Q: A tryptophan sits on a strand of this target, a DUF6641 family protein from Acetobacteraceae, in a site rich in proline and glycine. The target sequence is: MSNLSKLNLVQLKRRARMTPQEVRRSKLIEKLEEQLALAQAQAEGKRYVALKPAWRTDENGVKSRVQREKNVRPWWWPEGTGLTLVIRYGSRPVELAKGRRAISVEHPPMLPGALNAVIAAVKAGELDAAIEAALAEVRGAAGKAR

The starting design, a 78-residue minibinder, is: GDEAEDLSPEEWAEIKRAVVRRARRVLRRSPKGRRLLRRAAGRSPEERAAIFLRYFFAQGLQALFMRLFARALRRLRQ

Modelled complex:
Amino acid sequence: MSNLSKLNLVQLKRRARMTPQEVRRSKLIEKLEEQLALAQAQAEGKRYVALKPAWRTDENGVKSRVQREKNVRPWWWPEGTGLTLVIRYGSRPVELAKGRRAISVEHPPMLPGALNAVIAAVKAGELDAAIEAALAEVRGAAGKAR
Amino acid sequence: GDEAEDLSPEEWAEIKRAVVRRARRVLRRSPKGRRLLRRAAGRSPEERAAIFLRYFFAQGLQALFMRLFARALRRLRQ
């Protein structure tokens, strides 16, 4: 009778599925973390290796799941003595502020700090509108390209 | 974390000079590198750093060039 009174009873909350915004943030964060790992490896003078799943067919035609090296292309390139960094959602640049689609990294060693700042901004939702705008551009362009 | 972001303009200039000095030693080891050194002769350390940065990236040697920065930063802190 009083055994339940010993427990902290709470309302069941539905196990949350990610909202579309949370899915988009998660996808961008995953790519940003790849870029950060690449930048950190380069800053240490090391080769960056990432793996992706792939299929391999043996001599009997039997397929198996293996890991293969992933080619991670940097989102930055040299500009003067610094780097220009462009944040991408899929293949599309994300416009970070009105008319601003790139980040100027004044000195190459500052690149990991810049990437960390962008990751923090994505986690805080600061890029949600910019991501939506990038998606809207593709949808509008696809509609016209018929 | 990383105190690289806290350097003064003068400290960054010394880092770039150190990177240029080390990059020259790497570049002397190949005909393309030696041609680049001739083209960069007489330029300021800032101009040479920019020229070398573009070259190393174009050659797929970004990690090597970044290692030169890392070494210069460590030495500045000693």

How do they meet?

A: These structures are models, and every effect on binding is an estimate that no experiment has checked. The binder's helix 3 lies across target W76, P78 and the G80–T81 loop. Helix 4 reaches target Q42, G45, P108 and P109, while helix 1 meets target T81, H107, P109 and M110.

Q: The first step is A63L, in binder helix 4. How does it fare?

A: It comes out ahead in the prediction. Alanine touches only target G45, whereas leucine also reaches Q42, K46 and R47, probably covering nonpolar stretches of their side chains. Binder F57 also trades target W76 for Q42. This design becomes the baseline.

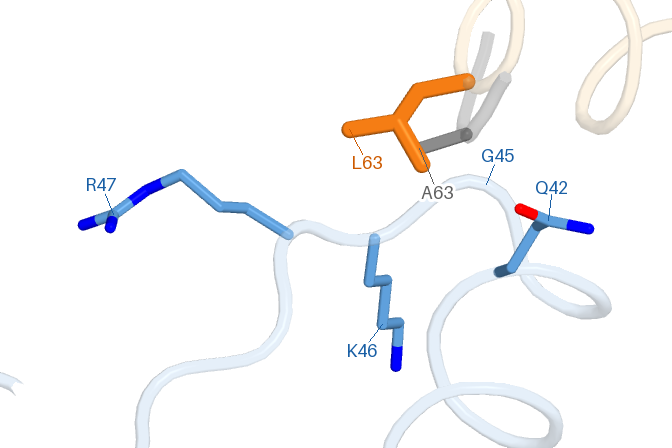
A63L beside target Q42, G45, K46 and R47, with the old side chain gray, the new one orange and target residues blue. These views use one predicted model apiece and draw its polar contacts as dashes; some don't hold up in repeat predictions, and the text doesn't count them.

Q: What about A49Y, Y55F and F57W in helix 3, with F69L in helix 4?

A: The prediction puts this set ahead, and all four mutations join the baseline. Tyrosine rests against target T81, which alanine only grazes. W57 keeps target Q42, P78 and L83 under a broader ring, L69 keeps P108 and P109, and position 55 has no lasting contact either way. Binder W12 loses target M110, L53 loses P108, and E46 loses its hydrogen bond to T81. Added aromatic surface may outweigh those losses, but no single mutation can be credited.

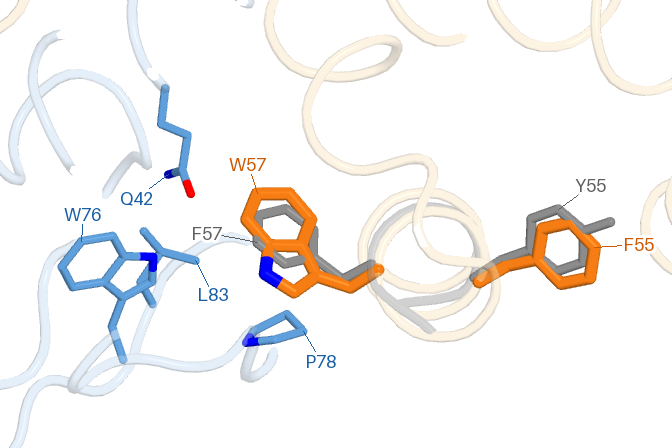
F57W and Y55F, with target Q42, W76, P78 and L83.

Q: And R67F, in helix 4?

A: It comes out level in the prediction, so the baseline stands. Arginine lies against target G45 and hydrogen-bonds to its backbone. Phenylalanine cannot make that bond and only brushes E44 and G45, suggesting the bond is dispensable.

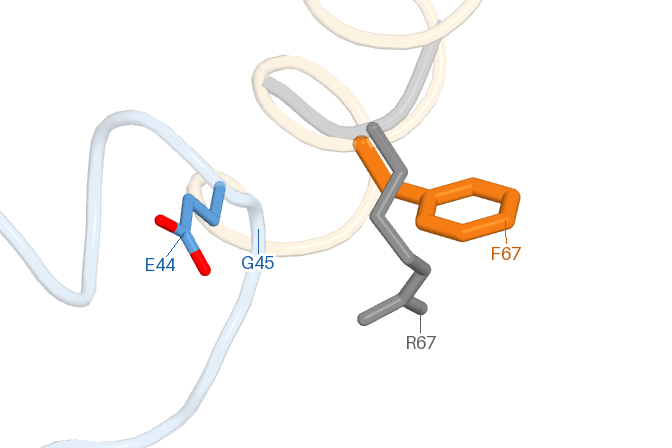
R67F beside target E44 and G45.

Q: What does A50H do in helix 3?

A: It falls behind in the prediction and is dropped. Alanine sits against target G80, but histidine shifts to T81, and binder E46, Y49 and L53 all lose their hold on that threonine. The ring may crowd them out. New contacts, binder A4 with target P109 and an R54 hydrogen bond to the target's G80 backbone, apparently fail to compensate.

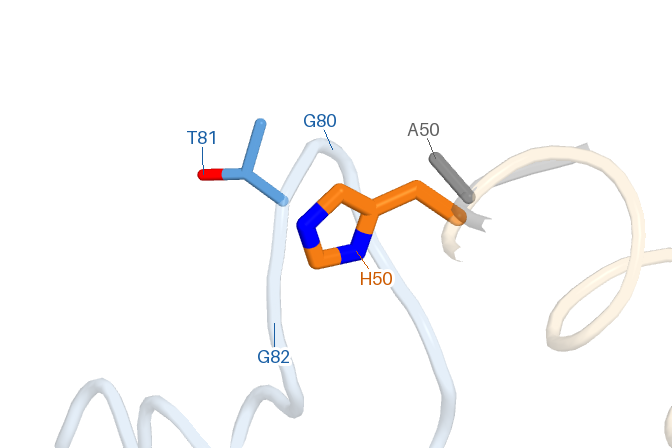
A50H beside target G80, T81 and G82.

Q: How about R54Y, one turn along?

A: The prediction is essentially unchanged. Tyrosine settles on target P78, which arginine hardly reaches. Aromatic rings often pair well with proline, but this brings no evident gain, and R54 stays.

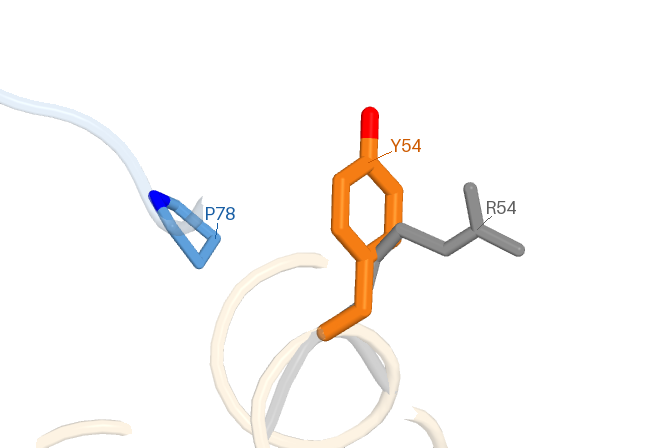
R54Y beside target P78.

Q: Suppose D2F and A4H, in the opening loop, come with L53I and R54Q in helix 3?

A: Together they tie with the baseline in the prediction and are not kept. Position 2 still has no stable contact, while histidine firms up a faint touch on target P109. Isoleucine keeps target P78 but gives up T81 and G82, and glutamine hydrogen-bonds to the P78 backbone. Gains and losses may cancel.

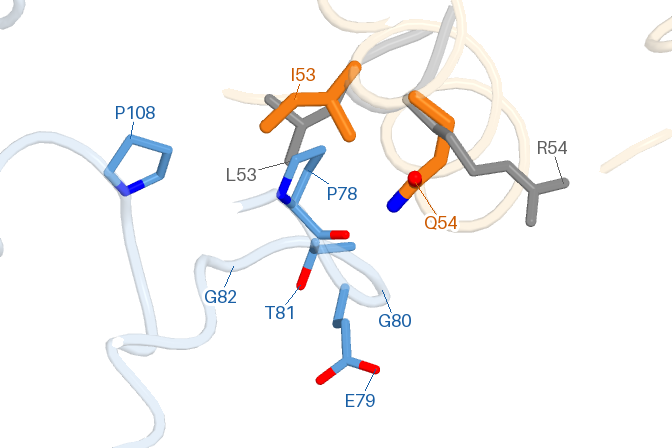
L53I and R54Q, with target P78, G80, T81, G82 and P108.

Q: And L69V, in helix 4?

A: It comes out about even in the prediction, leaving L69 in place. The shorter valine keeps target P109 and loses P108. Binder L53 picks up P108, M66 gains P109 and A50 gains T81, so other side chains may cover the loss.

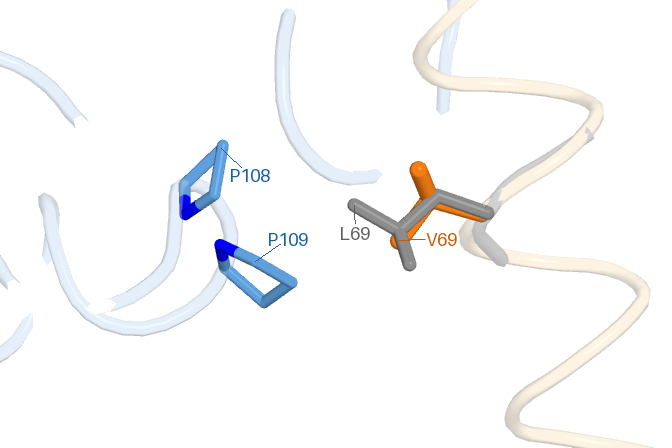
L69V beside target P108 and P109.

Q: What follows from A50V and L53F in helix 3, plus L63Y and L69F in helix 4?

A: This design lands far behind in the prediction and is discarded. Valine adds target T81, F53 adds L83 and P108, and F69 keeps both prolines. Binder Y49 gains a hydrogen bond to the target's T81 backbone, and W57 reaches W76 and W77. However, both Y63 and W57 lose target Q42. Four larger side chains may distort the fit despite the added contacts, though none can be blamed individually.

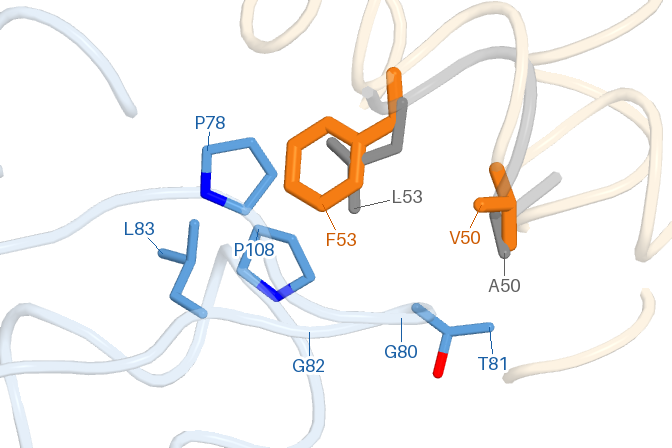
L53F and A50V, with target P78, G80, T81, G82, L83 and P108.

Q: Back in helix 3, what of R54W?

A: The prediction has it level, and the baseline holds. Tryptophan only skims target P78, as arginine does. With tyrosine also neutral, this position seems to gain little from a ring.

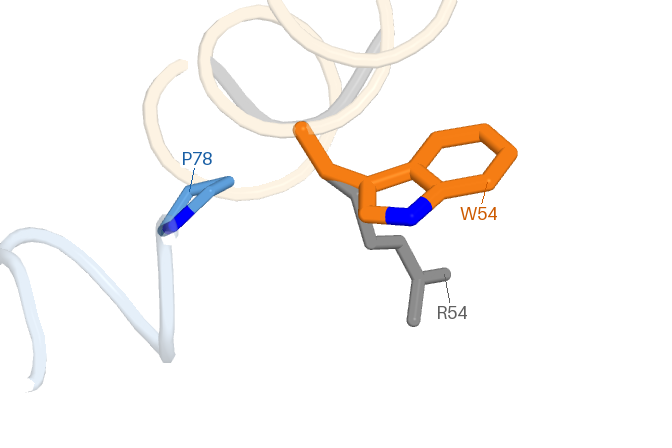
R54W beside target P78.

Q: Does E5Q, in the opening loop, change anything?

A: It finishes neither ahead nor behind in the prediction, so E5 remains. Glutamate grazes target M110 and G113, while uncharged glutamine lies against M110, and binder A50 gains target T81. These additions seem to matter little.

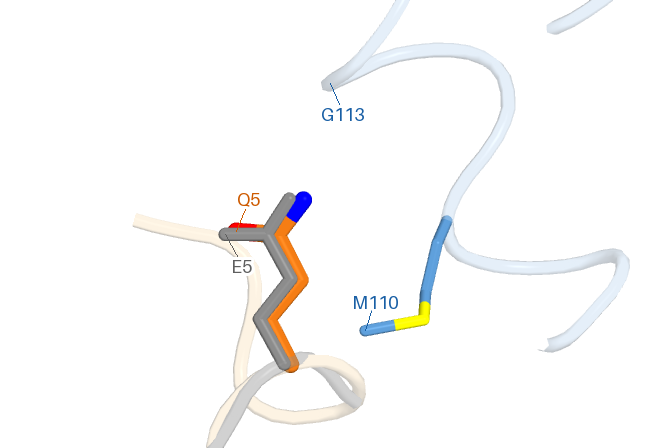
E5Q beside target M110 and G113.

Q: How does M66F fare in helix 4?

A: The predicted result is a draw, and methionine stays. Both hydrophobic side chains span target Q42 and P108. Elsewhere, binder W57 swaps target Q42 for W76 and W77, L53 loses T81 and G82, and A50 gains T81, a reshuffle without net benefit.

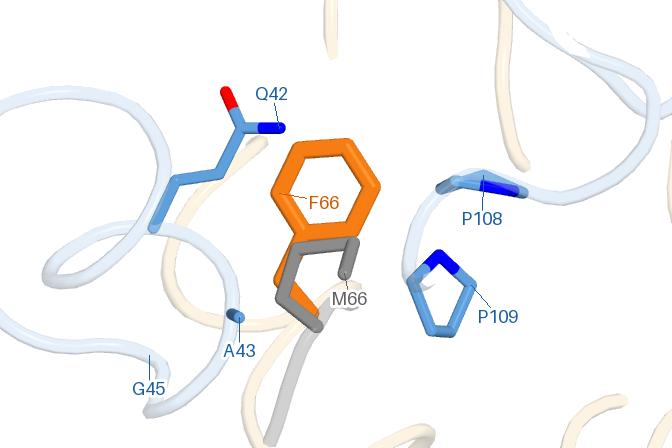
M66F beside target Q42, A43, G45, P108 and P109.

Q: And K16R, in helix 1?

A: It keeps pace with the baseline in the prediction without replacing it. Lysine lightly touches target T81 and H107. The longer arginine rests on T81, but binder E46 loses that contact, so one may simply replace the other.

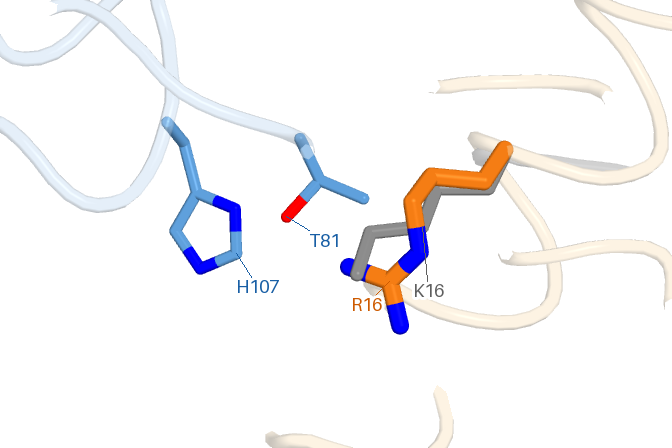
K16R beside target T81 and H107.

Q: What about A4V in the opening loop, E46R and I51A in helix 3, and L64V in helix 4?

A: The group comes out level in the prediction and is set aside. Valine at 4 meets target P109 and M110 more fully than alanine, while positions 51 and 64 remain without steady contacts. Position 46 touches target T81 with either charge, hinting that charge is secondary there.

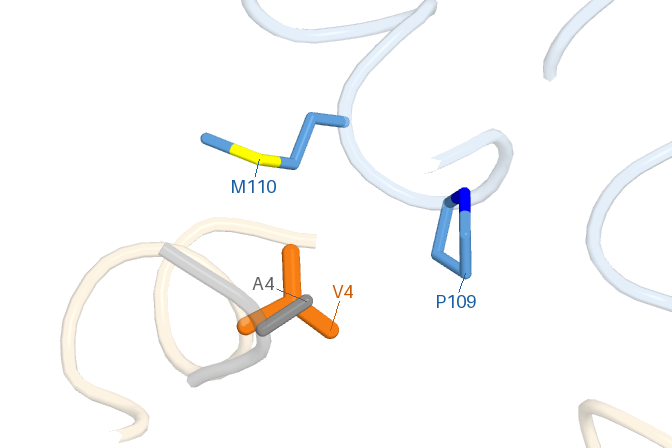
A4V beside target P109 and M110.

Q: And Y49F and A50R in helix 3, with L69I and L73I in helix 4?

A: The prediction shows no real difference, so none is kept. F49 holds target T81 without a hydroxyl, and R50 holds G80, perhaps bending aside where histidine cannot. I69 retains target P108 and P109. I73 loosens on P109, while binder M66 gains that proline and L53 gains P108.

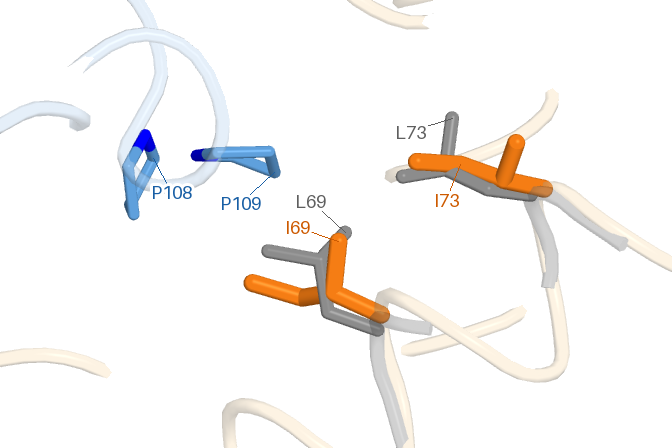
L69I and L73I beside target P108 and P109.

Q: What happens with K16Q, in helix 1?

A: It comes out even in the prediction, and lysine stays. Glutamine grazes target T81 and H107 just as lysine does, while binder A4 gains target P109 and L53 gains P108. A positive charge seems unnecessary here.

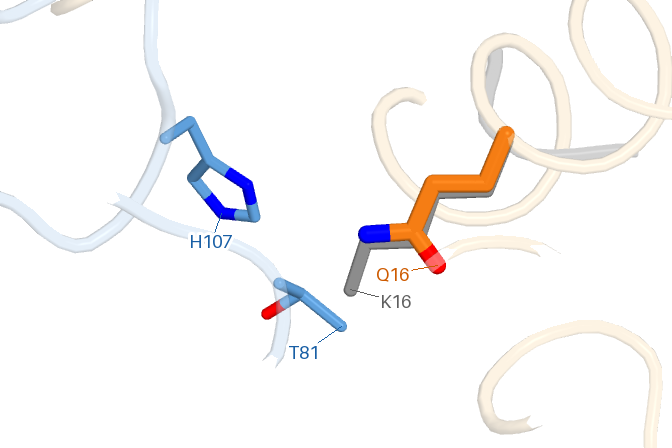
K16Q beside target T81 and H107.

Q: How about A4R in the opening loop, W12E in helix 1, E46D in helix 3 and R67L in helix 4?

A: They come out far behind in the prediction, leaving the baseline unchanged. The binder has no reliable modeled placement, so new contacts cannot be read. In the baseline, A4 brushes target P109 and M110, W12 covers H107 and P109, E46 touches T81, and R67 bonds to G45. Replacing a broad aromatic ring with a charged carboxylate is a plausible cause, but W12E is never tested alone.

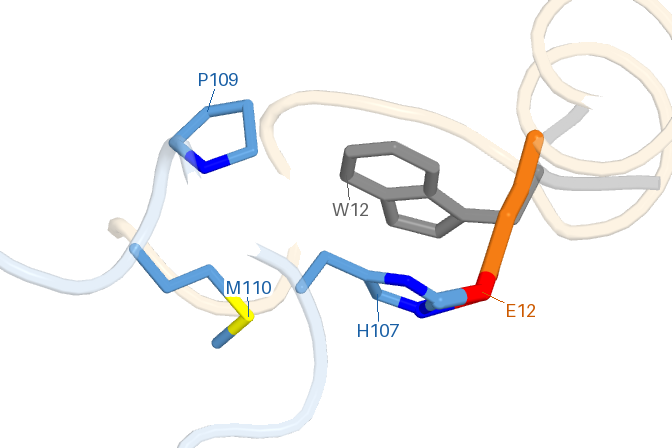
W12E with target H107, P109 and M110.

Q: Which design is best overall?

A: The one from step 2, carrying A63L, A49Y, Y55F, F57W and F69L. It comes out far ahead of the start in the prediction, with a confidently modeled interface. Its sequence is: GDEAEDLSPEEWAEIKRAVVRRARRVLRRSPKGRRLLRRAAGRSPEERYAIFLRFFWAQGLQLLFMRLLARALRRLRQ

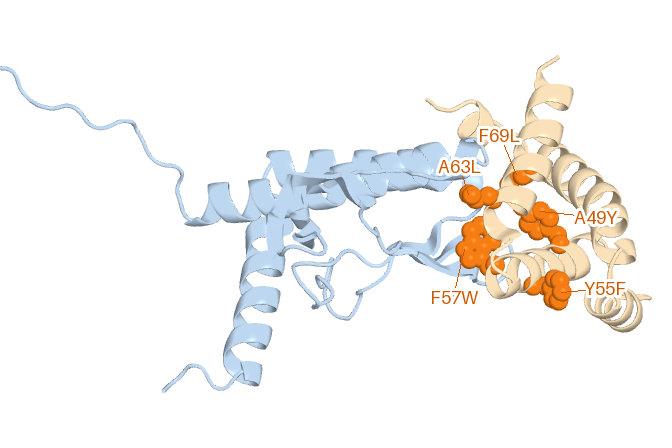
The whole final complex, with the target pale blue, the binder pale orange and side chains that differ from the start as orange spheres.

Q: What does this target want from a binder?

A: The predictions favor fitted, largely hydrophobic cover. Leucine at binder position 63, against target Q42 and the G45–R47 loop, is the only gain traced to one mutation. The best design also puts aromatics at 49 on target T81, at 57 on P78 and L83, and at 12 on H107 and P109. L53 covers target P78 and the T81 loop, while nonpolar side chains at 66, 69 and 73 cover P108 and P109, with some latitude in shape.

Alanine suffices at 50, and the substitutions at 5, 16 and 54 offer no predicted gain. The predictions argue against histidine at 50, against enlarging 50, 53, 63 and 69 together and, less certainly, against replacing W12 with an acidic residue.